Scientist: The target is Flowering-promoting factor 1-like protein 5 from Lolium: MSAGGVWVFKNGTMELDHEAGTTKNALVYVPANETIRSLEMLERRLGSLGWERYYEDLAVVQLHKRDGSIDLISVPRDFSRLRSTHMYDIVVKNRDQFKVVDVPASGSTSSSTN

The starting design is a 94-residue minibinder: SLEAKLREAVEKLRIKALEYLEGKTDEEAVEEAIDEIIEELSDVVSKEQQKEAKKKMMKYVKKMLGLIPPEEKEEGVKPIIGQVTYQLRKVLNQ

The predicted pose of the binder on its target:
């Protein structure tokens, strides 16, 4: 058993399976030092930078700018499926506004007490 | 139709991008797939526009393929295909 390992409670459900589906990376909005935790938060910050919805369906949301840019951001509608490649795509298209950080698995340092 | 041909060419790019991330092919094969996309535009945009479109598309695709971990290939190619498709629509003004 490790601090960031799989915590499967024997009499519980598959709650850790839901947590295990999250990425080990996080997207941070730099001006506010704010970790993006939902599609709503992401769209709000992208909206403040001039991005607006271009297309959406049950699987994907796509955003573009009206300023003649050829850039398009594509993200999963289900935020839990956001992966590092989606985050890097956002960073590349918004210089200095976002960064990708490595998230230690469940506080891999001092939070290991039971 | 042109749209159908472009959609087919873009699908070939998606396949080559996946094969590249699997280690089954190289960057040259990805570039050839992009060349096929650009070739489908040859009757509707100028050679200068073709050259610029290829330059931008290659730069973006190469950068993203270098950032995608192989275990994330299926999700990782989706932004690439979305971007390429959008760029093509902007070129065609449709």
């Amino acid at each position: 058993m490790s601090a960031g390992g799989v915590w499967v409670f024997k009499n519980g459900t598959m709650e850790l399976d839901h947590e295990a589906g999250t990425t080990k990376n996080a997207l941070v909005y730099v001006p506010a030092n704010e970790t993006i935790r939902s599609l709503e938060m992401l769209e709000r910050r992208l909206g403040s930078l001039g991005w607006e919805r271009y297309y959406e369906d049950l699987a994907v949301v796509q955003l573009h700018k009206r300023d003649g840019s050829i850039d398009l951001i594509s993200v999963p509608r289900d935020f839990s499926r956001l992966r590092s490649t989606h985050m890097y795509d956002i960073v590349v298209k918004n210089r200095d506004q976002f960064k990708v950080v490595d998230v230690p698995a469940s506080g891999s340092t001092s939070s290991s007490t039971n | 139709s042109l749209e159908a041909k472009l959609r087919e060419a873009v699908e070939k790019l998606r396949i080559k991008a996946l094969e590249y991330l699997e280690g089954k092919t190289d960057e040259e094969a990805v570039e050839e797939a992009i060349d096929e996309i650009i070739e489908e535009l040859s009757d509707v945009v100028s050679k200068e526009q073709q050259k610029e479109a290829k330059k931008k598309m290659m730069k973006y695709v190469k950068k993203m393929l270098g950032l995608i971990p192989p275990e994330e290939k299926e999700e990782g190619v989706k932004p690439i295909i979305g971007q390429v498709t959008y760029q093509l629509r902007k070129v065609l003004n449709q």

How does it sit?

Colleague: All structures and binding effects here are computed, not measured. On binder helix 4, Y86 lies against target Y54, H64 and the I70–L72 loop, hydrogen-bonding to that histidine. Binder Q83 hydrogen-bonds to the loop's backbone and target K93. From helix 3, Y60, K63, M64 and L67 cover the target helix bearing Y88, D89, V92 and K93.

Scientist: Does K56L/Y86Q bind better or worse than this baseline?

Colleague: Far worse, by prediction. No reliable pose emerges. Binder K56 originally touches target I70, and glutamine probably cannot replace the broad ring of Y86, but the substitutions aren't separated.

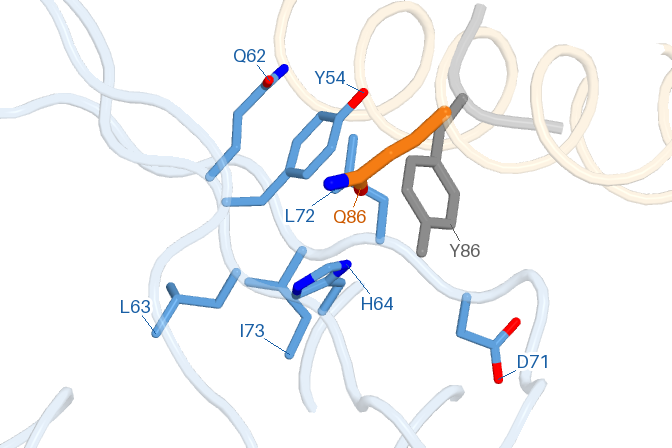
Y86Q overlaid on the earlier pose, old side chain gray and new orange, with target residues including Y54, H64 and L72 in blue. Only one of the repeated predictions is pictured each time, with dashes for its possible hydrogen bonds; some don't hold up in repeat predictions, and the text doesn't count them.

Scientist: Is complex formation favoured by Y60I/E75D?

Colleague: It is predicted to be strongly disfavoured. The binder shifts, and position 60 trades its hydrogen bond to target D89 for contact with target I70. The shorter D75 loses the salt bridge to target R81.

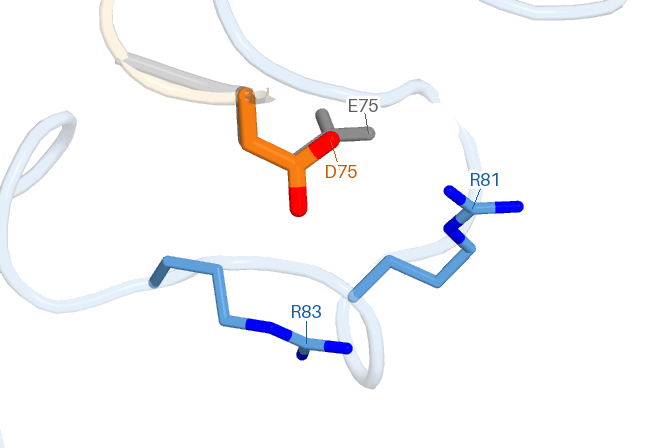
E75D near target R81 and R83, with the old binder overlaid on the new pose.

Scientist: What does Q83T/Y86F do?

Colleague: It weakens predicted binding. Threonine keeps hydrogen bonds to target L72 and K93 but loses the one to target I70. Phenylalanine, lacking the hydroxyl, cannot bond to target H64.

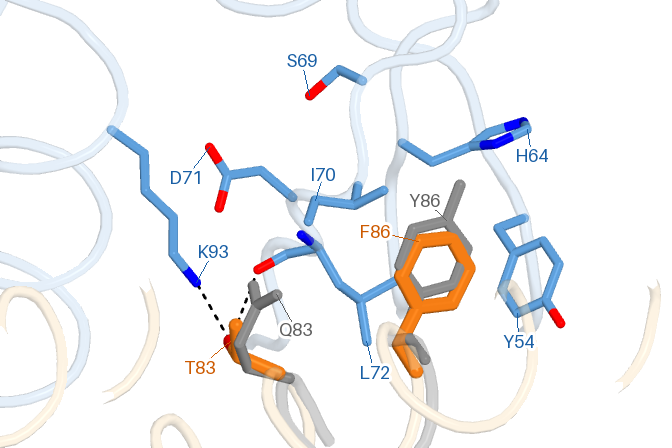
Q83T/Y86F with target H64, I70, L72 and K93.

Scientist: Is E72S/E75Y/Y86R an upgrade?

Colleague: No, a large predicted downgrade, with no dependable pose. It removes the acids beside target R83 and R81 and replaces a well-packed ring with a charge; any of these could matter.

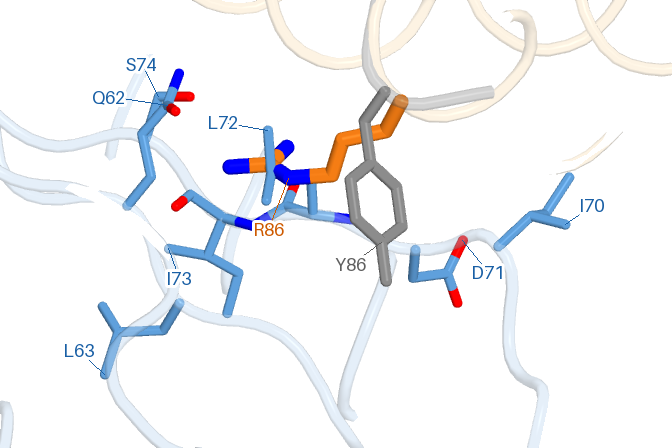
Y86R overlaid on the earlier pose near target I70, D71 and L72.

Scientist: How does K56Y/Y86T affect recognition?

Colleague: Modelled recognition suffers badly, and the binder's placement is uncertain. Threonine may be too short to span target Y54, H64 and the loop, though K56Y could contribute.

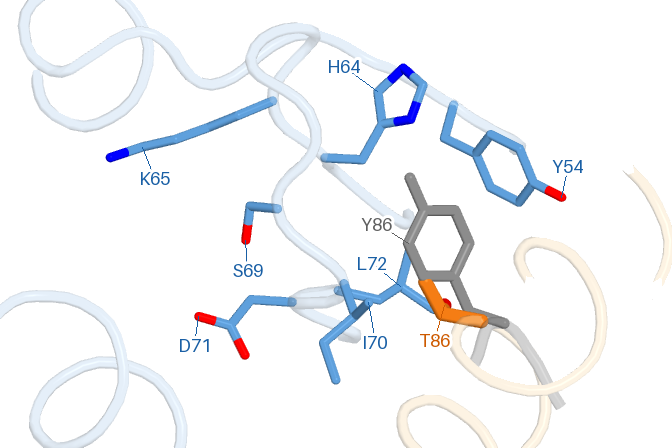
Y86T overlaid on the earlier pose near target Y54, H64 and L72.

Scientist: Is Y86W/K90Y bad news?

Colleague: Yes, very bad for predicted binding. Tryptophan keeps tyrosine's neighbours but loses the hydrogen bond to target H64. Binder Y90 gains contact with target I70, so added packing is apparently not enough.

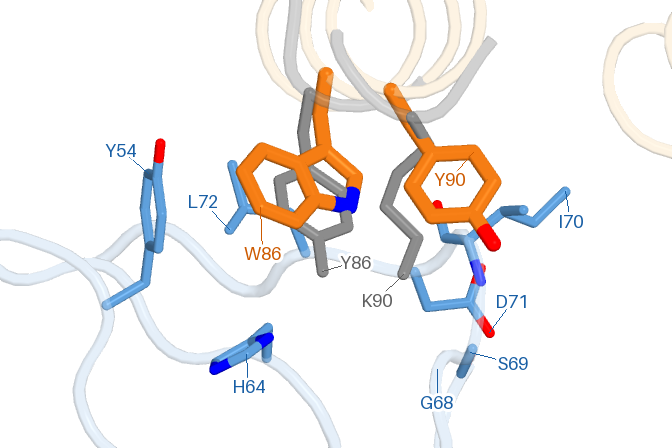
Y86W/K90Y with target Y54, H64 and I70.

Scientist: Would K16A/Q87M bind better or worse?

Colleague: Better, by prediction, and it becomes the baseline. Binder position 87 still touches target I70, and nonpolar methionine plausibly suits that isoleucine better. Position 16, on binder helix 1, has no consistent target contact either way, but its contribution can't be excluded.

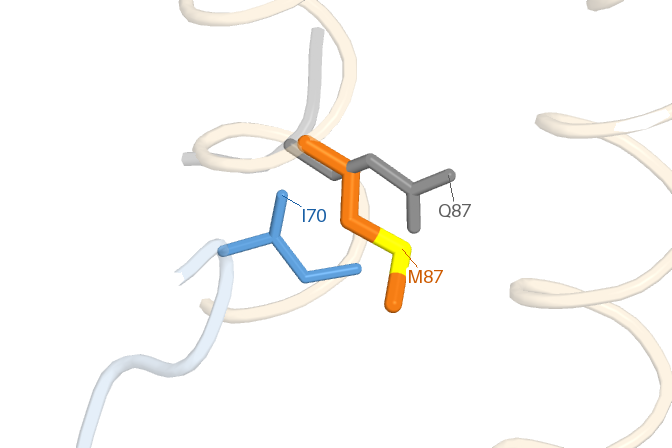
Q87M beside target I70.

Scientist: Does M64K/Q83T favour the complex?

Colleague: The prediction strongly disfavours it and gives no trustworthy pose. Lysine might seem a match for target D89, which binder M64 touches. Yet the earlier Q83T mutant still docks, casting suspicion on lysine or the combination.

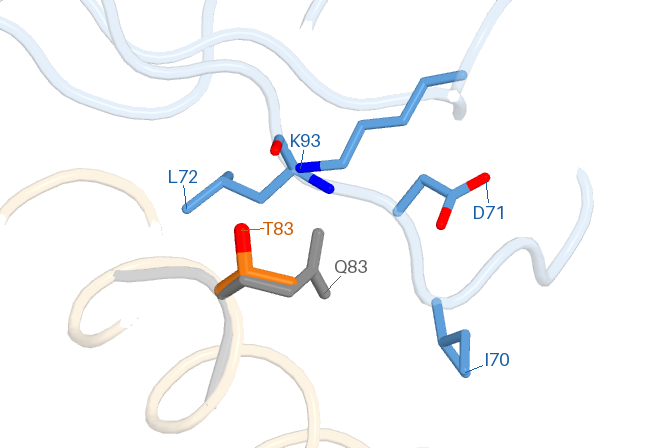
Q83T overlaid on the earlier pose near target I70, L72 and K93.

Scientist: What does Y86W/K90I do?

Colleague: It greatly weakens computed binding. Tryptophan hydrogen-bonds to the backbone of target D71 instead of target H64, and binder I90 reaches target I70. These new contacts seem not to compensate.

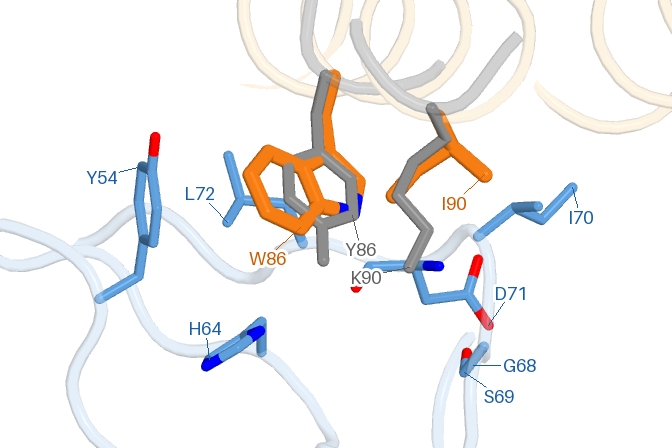
Y86W/K90I with target H64, I70 and D71.

Scientist: Is K56I/Y86F an upgrade?

Colleague: No, a predicted downgrade. Isoleucine keeps contact with target I70, and phenylalanine preserves the ring's packing. The missing bond to target H64 again suggests that the hydroxyl matters.

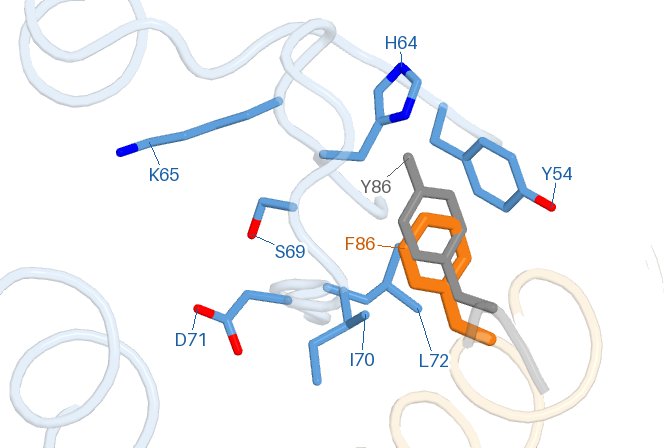
Y86F with target Y54, H64 and L72.

Scientist: How does recognition respond to I68A/P79T/Y86V?

Colleague: It is expected to suffer greatly. Valine retains only target L72 among tyrosine's partners, and binder A68 lets go of target T85. Binder T79 meets target D89, while the salt bridge to target R81 disappears.

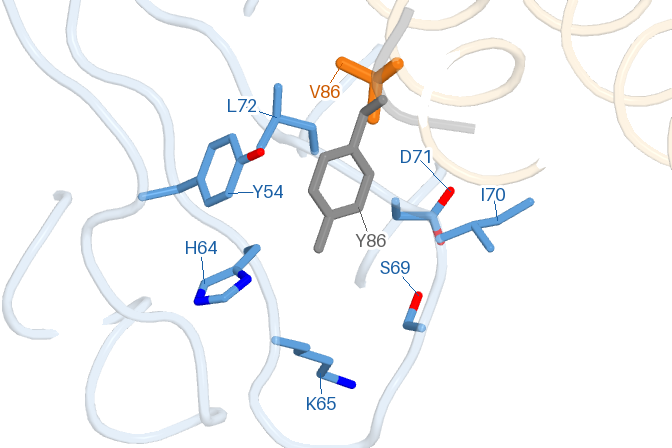
Y86V with target Y54, H64 and L72.

Scientist: Is M64H/P69T/K90L bad news?

Colleague: Yes, predicted binding falls sharply. Binder H64 gains hydrogen bonds to target T85 and D89, and binder L90 meets target I70. However, binder T69 makes no lasting contact, K63 leaves target V92, and E72 loses its bond to target S84. This mixed picture doesn't explain so large a drop.

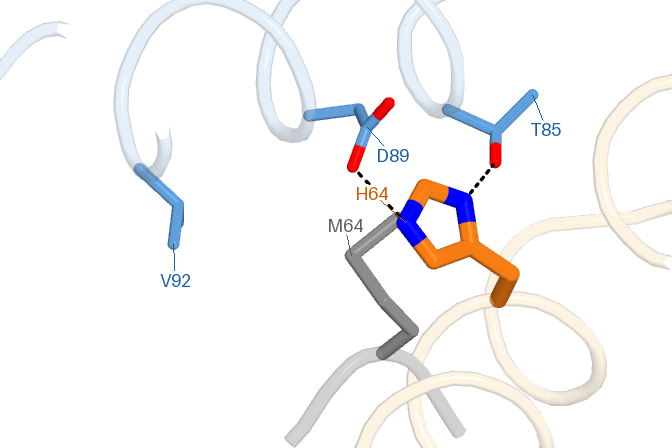
M64H with target T85, D89 and V92.

Scientist: I'm considering ordering I68V/E72D. Better or worse?

Colleague: Better; predicted binding improves, and this mutant becomes the baseline. In the binder's loop, valine still touches target T85, while aspartate forms a salt bridge with target R83. That charge pairing may explain the gain, though neither substitution is isolated.

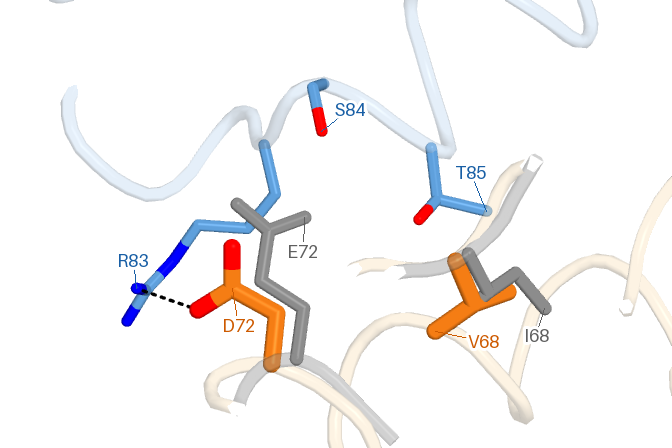
I68V/E72D with target R83, S84 and T85.

Scientist: Is complex formation favoured by L67E/G76N?

Colleague: Strongly disfavoured, in the prediction. Binder E67 stays against target Y88 and adds backbone hydrogen bonds with target S84 and T85; binder N76 meets target R83 and T85. Perhaps a charge suits that aromatic neighbour poorly, or asparagine crowds the site.

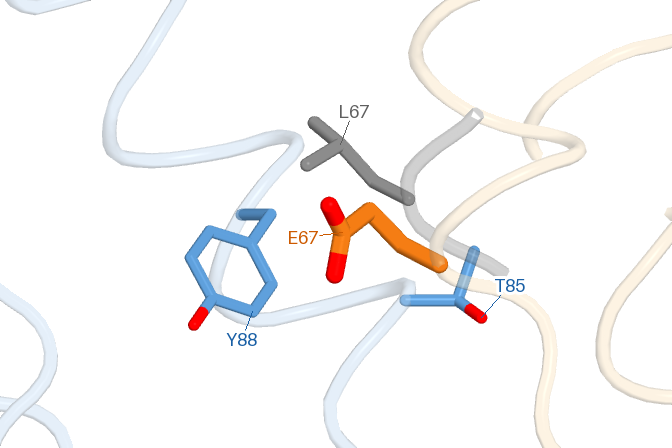
L67E with target T85 and Y88.

Scientist: What does M64I/P79A do?

Colleague: It weakens modelled binding greatly. Branched isoleucine only grazes target D89, and alanine loses proline's contact with target H86. Lost packing may outweigh the new hydrogen bonds from binder D72 to target S84 and T85.

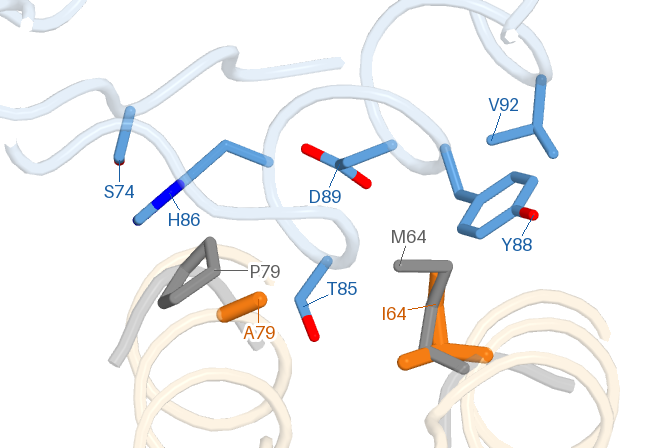
M64I/P79A with target H86, D89 and V92.

Scientist: Is E75L/Y86K an upgrade?

Colleague: No, a steep predicted downgrade, without a credible pose. Binder E75 only brushes the target in the baseline, so losing the Y86 ring is the likelier cause.

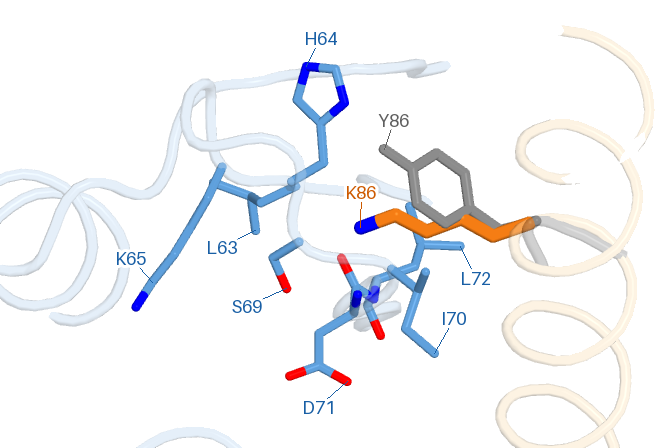
Y86K overlaid on the earlier pose near target H64, I70 and L72.

Scientist: How does M64E/Q83T affect recognition?

Colleague: Predicted recognition suffers severely, leaving the pose unresolved. Glutamate could repel target D89, while threonine has less reach toward the target loop than glutamine.

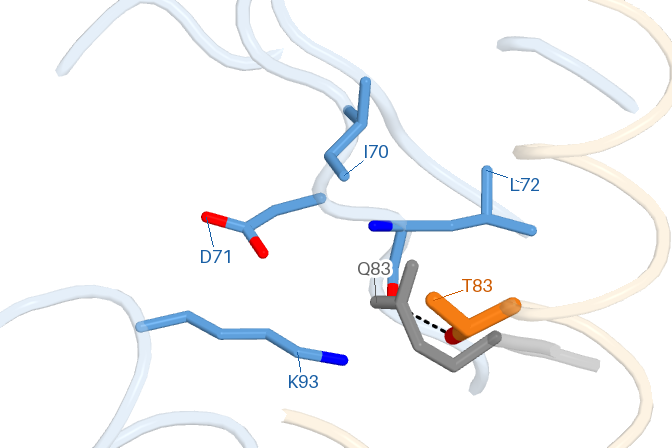
Q83T with target I70, D71, L72 and K93.

Scientist: Is Y60Q/Q83L bad news?

Colleague: Yes, expected binding is far poorer, with no convincing placement. Leucine's side chain cannot make glutamine's hydrogen bonds, and binder position 60 loses the tyrosine that bonds to target D89 and K93. Both losses plausibly count.

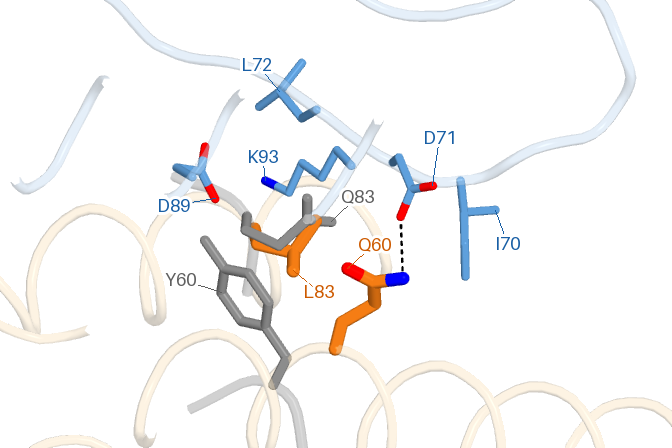
Y60Q/Q83L with target I70, L72, D89 and K93.

Scientist: Does D72E/P79V/G82A bind better or worse?

Colleague: Better, by prediction, so it becomes the baseline. The restored glutamate trades the salt bridge to target R83 for hydrogen bonds with target S84 and T85. Valine rests against target T85 and D89, whereas proline touches target H86, which now bonds to binder E75. Alanine, like glycine, only skims the target. The gain may come from this rearrangement as a whole.

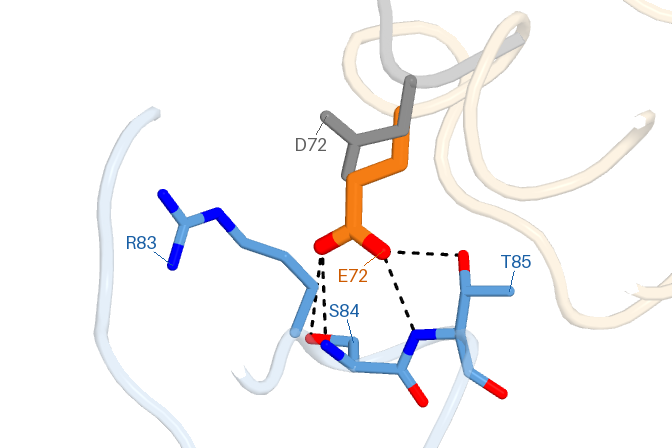
D72E with target R83, S84 and T85.

Scientist: Which design is best overall?

Colleague: That one, carrying K16A/I68V/P79V/G82A/Q87M relative to the start. It is predicted to bind far better, with a confidently modelled interface: SLEAKLREAVEKLRIAALEYLEGKTDEEAVEEAIDEIIEELSDVVSKEQQKEAKKKMMKYVKKMLGLVPPEEKEEGVKVIIAQVTYMLRKVLNQ

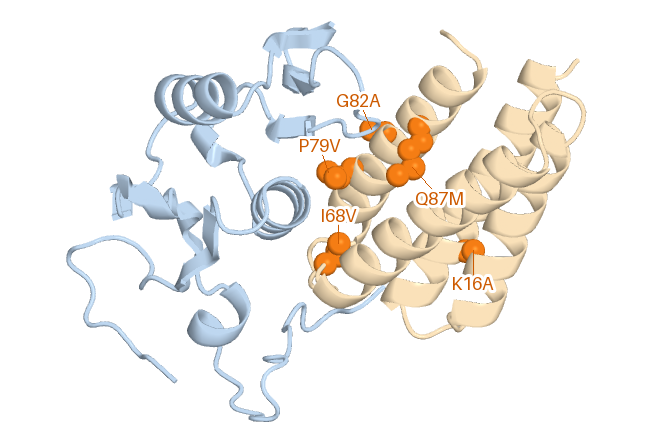
The final complex, target pale blue and binder pale orange, with side chains that differ from the start as orange spheres.

Scientist: What does this target want from a binder?

Colleague: The predictions favour tyrosine at binder position 86, combining broad packing with a hydrogen bond to target H64, and glutamine at 83, reaching the target's loop backbone and K93. Along the target helix, they favour binder Y60 for hydrogen bonding and M64 and L67 for uncharged packing. The preferred design also has nonpolar M87 against target I70, V79 against target T85 and D89, and an acid at 72 beside target R83 to T85.

They argue against replacing binder Y86, even with another aromatic, shortening Q83, or putting charges at 64 or 67. Because substitutions come in groups, these preferences are inferences, and extra contacts alone do not ensure better predicted binding.